The surface covered by this nanobody (VHH) comprised several β-strands, their neighboring loops and a few helical residues of a transcription regulator PadR N-terminal domain-containing protein from Actinomycetes. All structures and binding outcomes described here were computed, and none came from an assay.

Target sequence: MRLTIPIAKVLAVFLSDVDAARYGVDLMEQSGLGSGTIYPILQRLQTAGWVSSQWEEGDPVSLGRPVRRYYLLTPDGAEQARQRLAELHQSTATSPSIAKVVRPA

Starting binder sequence: QLQLVESGGGLVQAGGSLRLSCTASGSVNFMGWFRQGPGKEREFVASILLDTGGTYYVDSVKGRFTISRDNAKNTLYLQMNSLKSEDTAVYYCAAAGRRPEDARYHWGKGTRVTVSS

Backbone model:
């Protein structure tokens, strides 16, 4: 899967706590992306096996709200996300104009 | 609180087989096996998604390891065949719970597998 800036933002949220479940609204808030961007990204990540999803167990009366779908970064997804974000950072850090100014050696 | 108990580890000769088990105390949406070899980071081995029944394997174990589940017993299995010395590791069961309070990854304490050459 090709890593775009929106995808990188979503992956960064997952990597902030790799064990935590995320609801779509939390991902939107933390990434700054809207629903029209977030849910297509989540579907692509799920198809790649990097993210899993599940409807929470319970009923709306006990929960005081509708049941929600949540998302978890798979361990394969965590490894891939770390690798791809590191590659992206290395590419931007070695940009000729910026890398030579900041790191002359 | 979701709890995971692994069993089935031990000492085995290269080329041999072992079957690992992991029982979850509650409702889960994901179960998987991970391992940590000497001086290495924990790595993914195999998983099953309960929504779809999909199974996933790291390339180094494909064709040798088989993940399966007995839903009635809430138990995950890893059948490990054609074992190699590089399969030596502590094997951890992981699961994500379906209840909101369990909706994160939970980990077992691990079971040691040693493959002698």
């Amino acid at each position: 899967m090709r890593l775009t800036i929106p995808i990188a933002k979503v992956l960064a949220v997952f990597l902030s706590d790799v064990d935590a479940a995320r609801y779509g609204v939390d991902l939107m808030e933390q990434s700054g992306l809207g629903s029209g961007t977030i849910y297509p990204i989540l579907q692509r990540l799920q198809t790649a096996g990097w993210v899993s999803s599940q409807w929470e167990e319970g009923d709306p009366v006990s929960l005081g709200r509708p049941v929600r779908r949540y998302y978890l970064l798979t361990p394969d997804g965590a490894e891939q996300a770390r690798q791809r974000l590191a590659e992206l950072h290395q590419s931007t850090a070695t940009s000729p104009s910026i890398a030579k100014v900041v790191r002359p050696a | 609180q979701l709890q995971l108990v692994e069993s089935g580890g031990g000492l085995v000769q290269a080329g041999g087989s072992l079957r690992l088990s992991c029982t979850a105390s509650g409702s889960v949406n994901f179960m998987g096996w991970f391992r940590q070899g000497p001086g290495k980071e924990r790595e993914f081995v195999a998983s099953i998604l309960l929504d779809t029944g999909g199974t996933y394997y790291v390339d180094s174990v494909k064709g040798r390891f088989t993940i399966s589940r007995d839903n009635a017993k809430n138990t995950l299995y890893l059948q490990m065949n054609s074992l190699k010395s590089e399969d030596t590791a502590v094997y951890y069961c992981a699961a994500a719970g379906r209840r909101p309070e369990d909706a994160r990854y939970h980990w077992g304490k691990g079971t040691r597998v040693t493959v002698s050459s």

At each step, a script introduced one or more mutations into the template, meaning the best design so far. The starting binder could not be placed reliably on the target.

The model suggested that Y to R at position 105 enhanced recognition of the target. The binder now adopted a defined pose, in which R105 packed against target D19, formed a salt bridge and a backbone-to-backbone hydrogen bond with it, and hydrogen-bonded to the backbone of target L73. Pairing with the carboxylate through a positive charge, which tyrosine lacks, plausibly anchored the binder. This variant became the template.

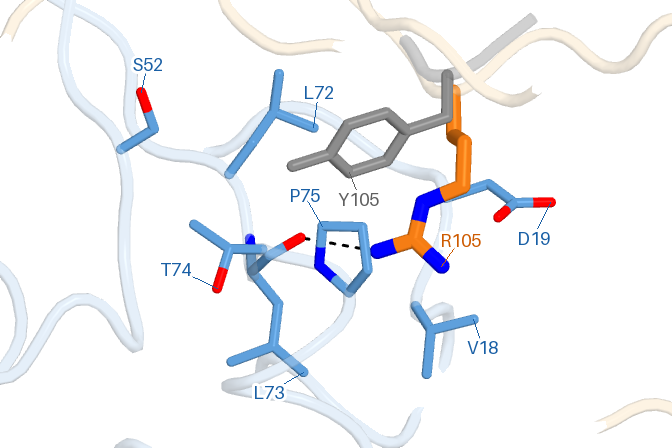
Y to R at position 105 near target D19 and L73, with the old side chain in gray, the new one in orange and target residues in blue. Here and below, any dashes link polar atoms that lie close in one sampled model; the discussion ignores those that don't recur across predictions.

Relative to the template, the combination of D to E at position 51, R to S at position 98 and R to L at position 105 greatly weakened the predicted association. Binder D51 had only grazed target Q46 and S52 to Q54, whereas R98 and R105 had formed salt bridges with target E57 and D19, respectively. No reliable pose remained. Removing both charges was a likely cause, although this step did not separate the mutations.

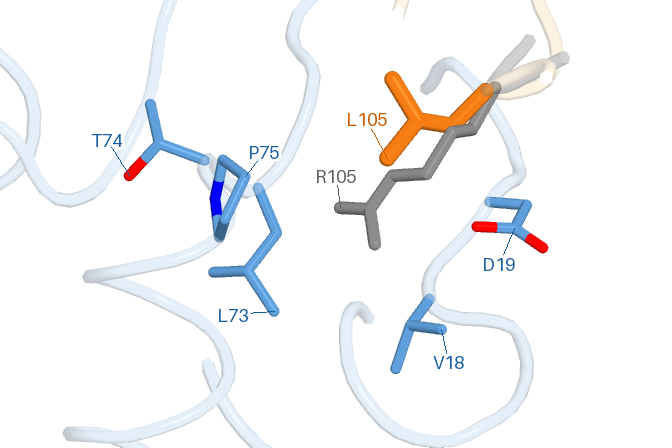
R to L at position 105, shown with target D19, L73 and P75.

With D to E at position 102, predicted binding was essentially untouched. Neither acid made a lasting contact with the target, so the extra methylene apparently had little to gain or disturb. The template was retained.

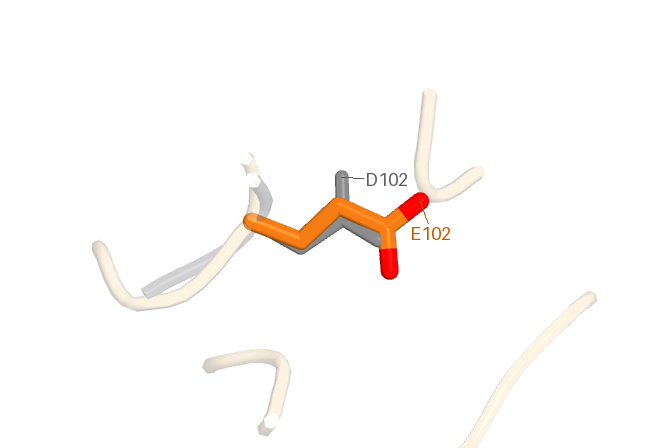
D to E at position 102, with no target residue close enough to be drawn.

The predicted affinity of the variant with T to S at position 52 came out behind that of the template. Binder T52 had no persistent target contact, yet the serine variant could not be positioned with confidence. The contacts did not explain this result, and the mutation was dropped.

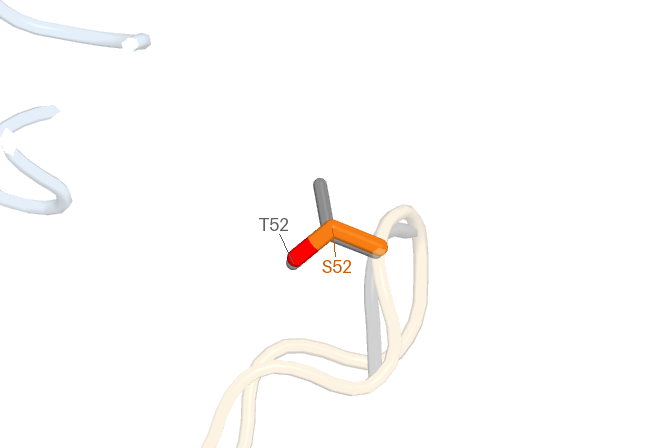
T to S at binder position 52, with no target residue in drawing range.

Introduced alone, R to L at position 105 was a large setback for predicted binding. Leucine can offer neither the charge that paired with target D19 nor side-chain hydrogen bonds, and the defined pose disappeared. This mutation was thus sufficient for a loss like that of the earlier triple variant, although the other two mutations were not thereby shown to be harmless.

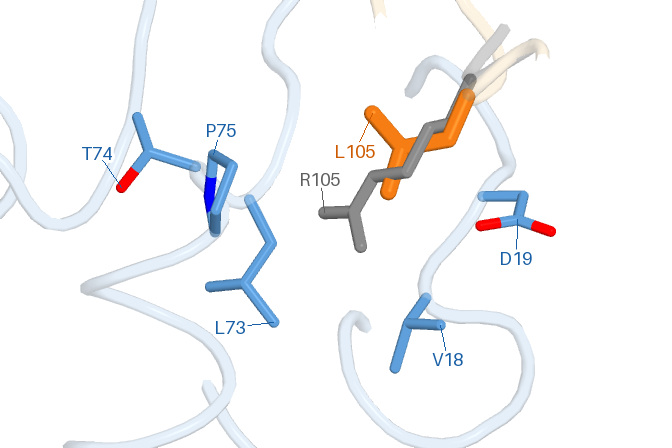
R to L at position 105, laid onto the template's pose beside target D19 and L73.

According to the model, R to D at position 105 hindered recognition of the target. An acid replaced the basic partner of target D19, and no dependable pose was found. Like charges could have repelled, but the penalty was smaller than with uncharged leucine, so loss of the arginine's interactions was the simpler common explanation. R105 was kept.

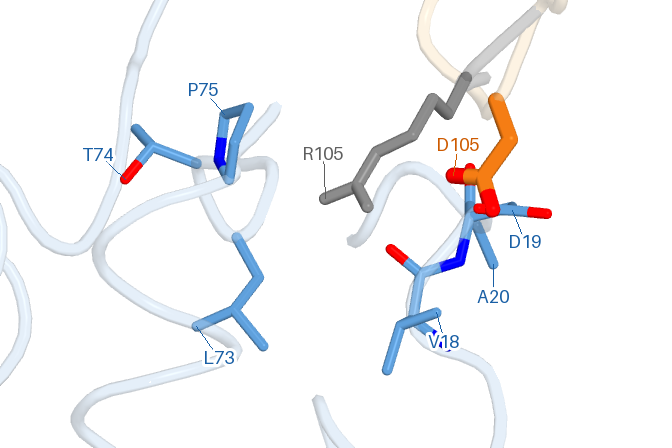
R to D at position 105, superimposed on the template's pose near target D19, A20 and L73.

Compared with the template, a variant carrying S to K at position 27, R to Y at position 98 and R to F at position 104 showed a much weaker modelled association. Binder S27 had hydrogen-bonded to target E57, while R98 and R104 had formed salt bridges with target E57 and D19, respectively. Aromatic rings preserve bulk but not charge, which may explain why the pose became uncertain. No single mutation could be blamed, and all were discarded.

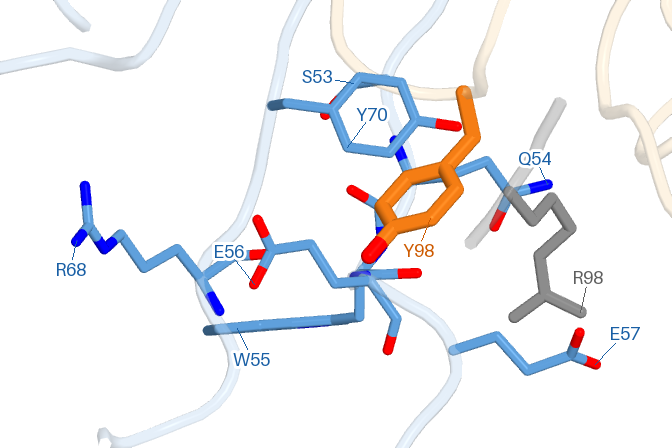
R to Y at position 98, laid onto the template's pose among target Q54, E57 and Y70.

Had R to M at position 98 been made in the binder, binding would probably have been compromised, according to the prediction. R98 had lain against target Q54 and E57, engaging the latter through both a backbone hydrogen bond and a salt bridge. Methionine is similarly long and flexible but neutral, and its failure to sustain a clear pose suggested that the charge mattered. The template kept R98.

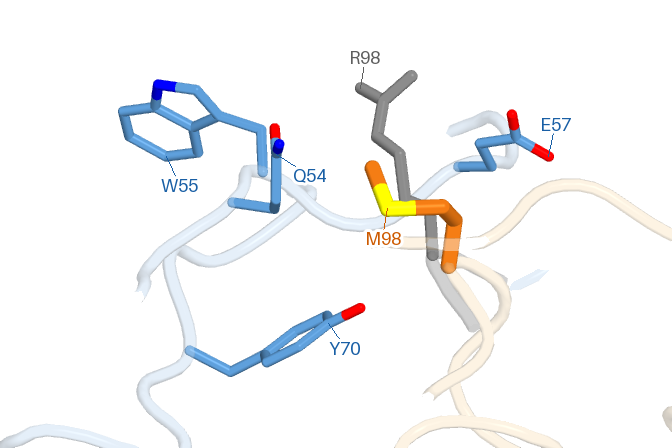
R to M at position 98, shown with target Q54, W55, E57 and Y70.

The computed affinity of the variant with V to I at position 28 came out far ahead of the template's. Neither residue steadily touched the target, but contacts changed elsewhere. Binder M31 came to rest on target L72, and binder L49 and L50 on target S52. Meanwhile, binder N29 lost its hydrogen bond to target S52 and its packing against Q54, and binder F30 left target P75. The larger side chain may have acted indirectly, by adjusting how its loop sat. This variant, carrying I28 and R105, became the template.

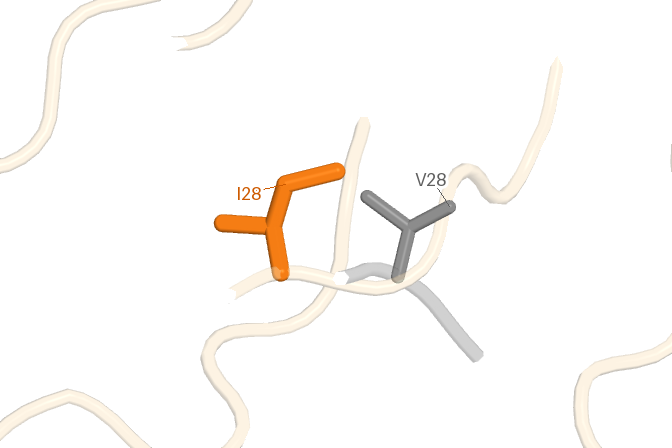
V to I at position 28, with no target residue near enough to appear.

Introduced into this template, T to I at position 55 was a major setback for predicted binding. Binder T55 had made no stable contact with the target, yet exchanging its hydroxyl for a hydrocarbon group left no trustworthy pose. The contacts offered no explanation, and the template was unchanged.

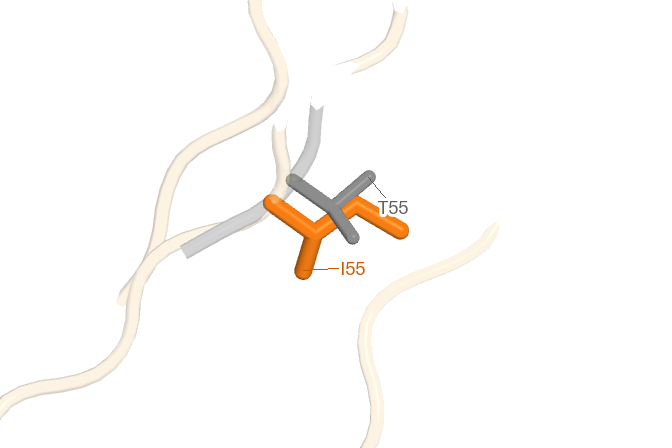
T to I at binder position 55, with no target residue close enough to show.

The model suggested that G to S at position 54, T to I at position 55 and D to E at position 102 together severely hindered recognition. None of the original binder residues had consistently contacted the target, but the pose was again lost. The result resembled that of I55 alone, leaving the contribution of the other mutations unresolved. The variant was set aside.

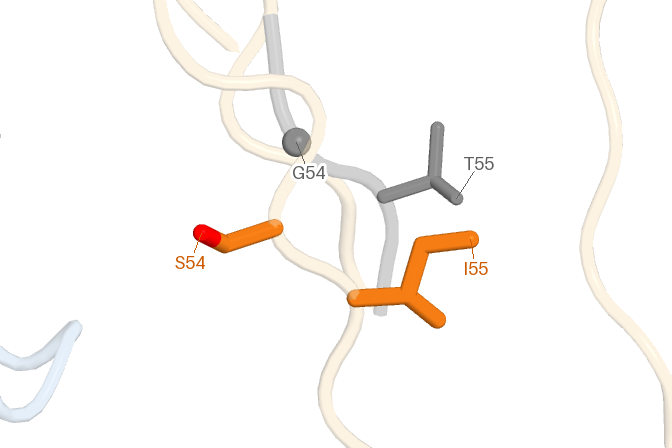
G to S at position 54 and T to I at position 55 of the binder, with no target residue in drawing range.

Relative to the template, L to N at position 50, R to H at position 99 and P to V at position 100 jointly weakened the predicted association by a wide margin. Binder L50 had packed along target S52, S53 and Q54 and made a backbone hydrogen bond to S52, whereas N50 held no lasting contact. H99, like R99, only brushed the target around E57. V100 kept the proline's packing on target E56 and L63 and added a backbone hydrogen bond with E57.

The pose also shifted. Binder F44 reached target D76 and binder R105 bonded to the backbone of target L73, but binder L49 and D51 left target S52, and D51 lost its hydrogen bond to target Q46. Release of the strand by the polar asparagine was a plausible cause, though it was not isolated. The template was retained.

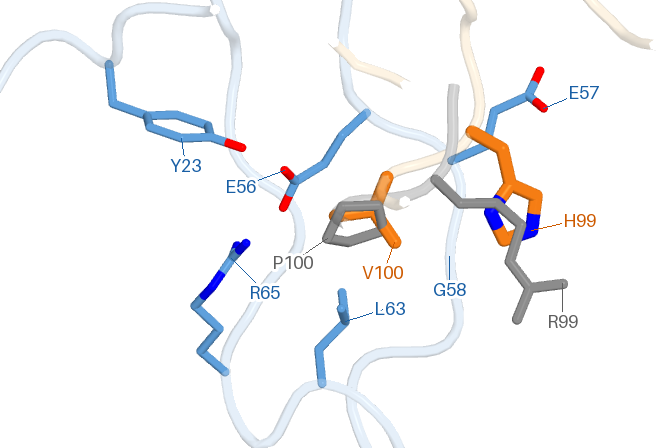
P to V at position 100 and R to H at position 99, near target E56, E57, G58 and L63.

With A to W at position 96, binding was expected to be severely compromised. The alanine had sat just within reach of target Q54, Y70 and L72. Tryptophan packed against L72, while binder M31 moved from that residue to target P75 and binder R99 settled on target E57. Binder L49 and L50 lost packing on target S52 and S53, respectively. The bulky indole seemed to gain its contact at the expense of the surrounding fit, and A96 was kept.

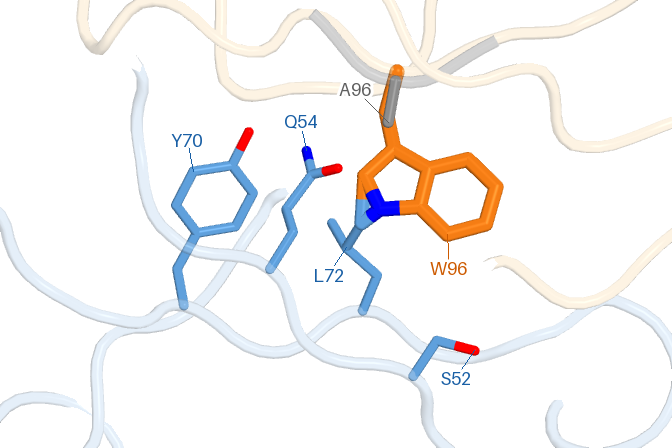
A to W at position 96, shown with target S52, Q54, Y70 and L72.

The predicted affinity for T to S at position 52, now tested in the template containing I28, came out about even. Neither side chain engaged the target steadily, and the mutation was not adopted. Its earlier penalty therefore appeared to depend on the surrounding sequence.

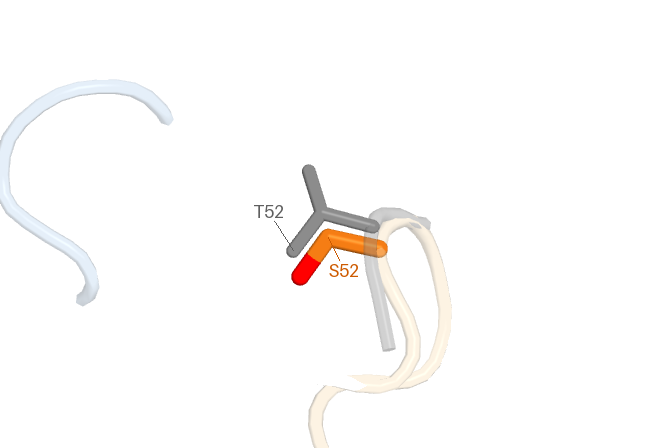
T to S at binder position 52, with no target residue near enough to be drawn.

Introduced into the binder, R to W at position 105 was a large setback for modelled binding. Tryptophan preserved the packing and backbone hydrogen bond with target D19, added packing on target L72 and P75, and bonded to the backbone of L73. However, the salt bridge was gone, binder M31 left target L72, and binder L49 and L50 no longer packed against target S52. Added aromatic surface apparently could not replace the arginine, which stayed in the template.

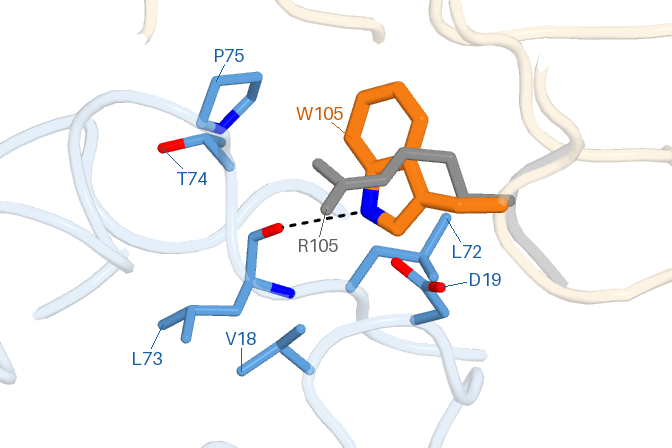
R to W at position 105, beside target D19, L72, L73 and P75.

The model suggested that M to D at position 31, T to I at position 55 and D to E at position 102 together enhanced recognition of the target. The packing of binder M31 on target L72 was lost, and none of the new residues made a persistent target contact. Elsewhere, binder A96 gained a backbone hydrogen bond to target Q54, binder R105 bonded to the backbone of target V18, and binder R104 switched its salt bridge from target D19 to D17. Binder L50 stopped packing on target S53. The benefit may have arisen from this rearrangement, but could not be assigned to one mutation. Notably, I55 was accommodated here despite its large penalty alone. All three mutations were carried forward.

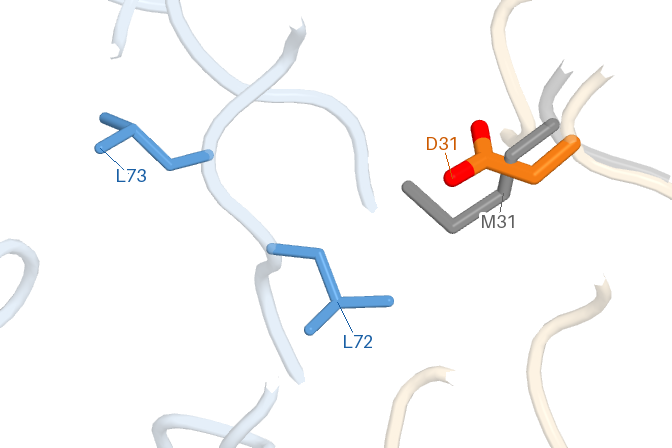
M to D at position 31, shown with target L72 and L73.

This last variant was the best design overall. It contained I28, D31, I55, E102 and R105, had a confidently modelled interface and was predicted to bind far better than the starting binder.

Final binder sequence: QLQLVESGGGLVQAGGSLRLSCTASGSINFDGWFRQGPGKEREFVASILLDTGGIYYVDSVKGRFTISRDNAKNTLYLQMNSLKSEDTAVYYCAAAGRRPEEARRHWGKGTRVTVSS

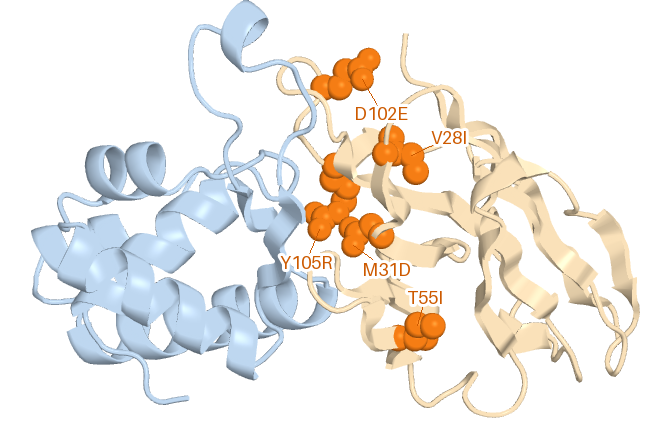
The whole final complex, with the target in pale blue, the binder in pale orange and side chains that differ from the start as orange spheres.

Taken together, the predictions favored a binder that presented arginines to the target's acidic loops. The best-supported were R105, which paired with target D19 and outperformed tyrosine, leucine, aspartate and tryptophan, and R98, which paired with target E57 and outperformed methionine. Binder R104 added a salt bridge to target D17, while binder S27 and W107 hydrogen-bonded to target E57 and D19, respectively.

Along the target strand from S52 to Q54, the favored design used hydrophobic L49 and L50 for packing and D51 for hydrogen bonds to target Q46 and the S53 backbone. Binder F34, F44 and S47 covered target P75, binder P100 lay on target E56 and L63, and binder A103 met target Y70, although none of these positions was tested alone. Small residues, A96 and G97, made backbone hydrogen bonds to target Q54. Away from direct contact, isoleucine was preferred over valine at position 28, whereas D31, I55 and E102 were supported only as a set. The predictions argued against removing the interface arginines, placing a bulky residue at position 96 or, more tentatively, making position 50 polar, even when such mutations created new contacts.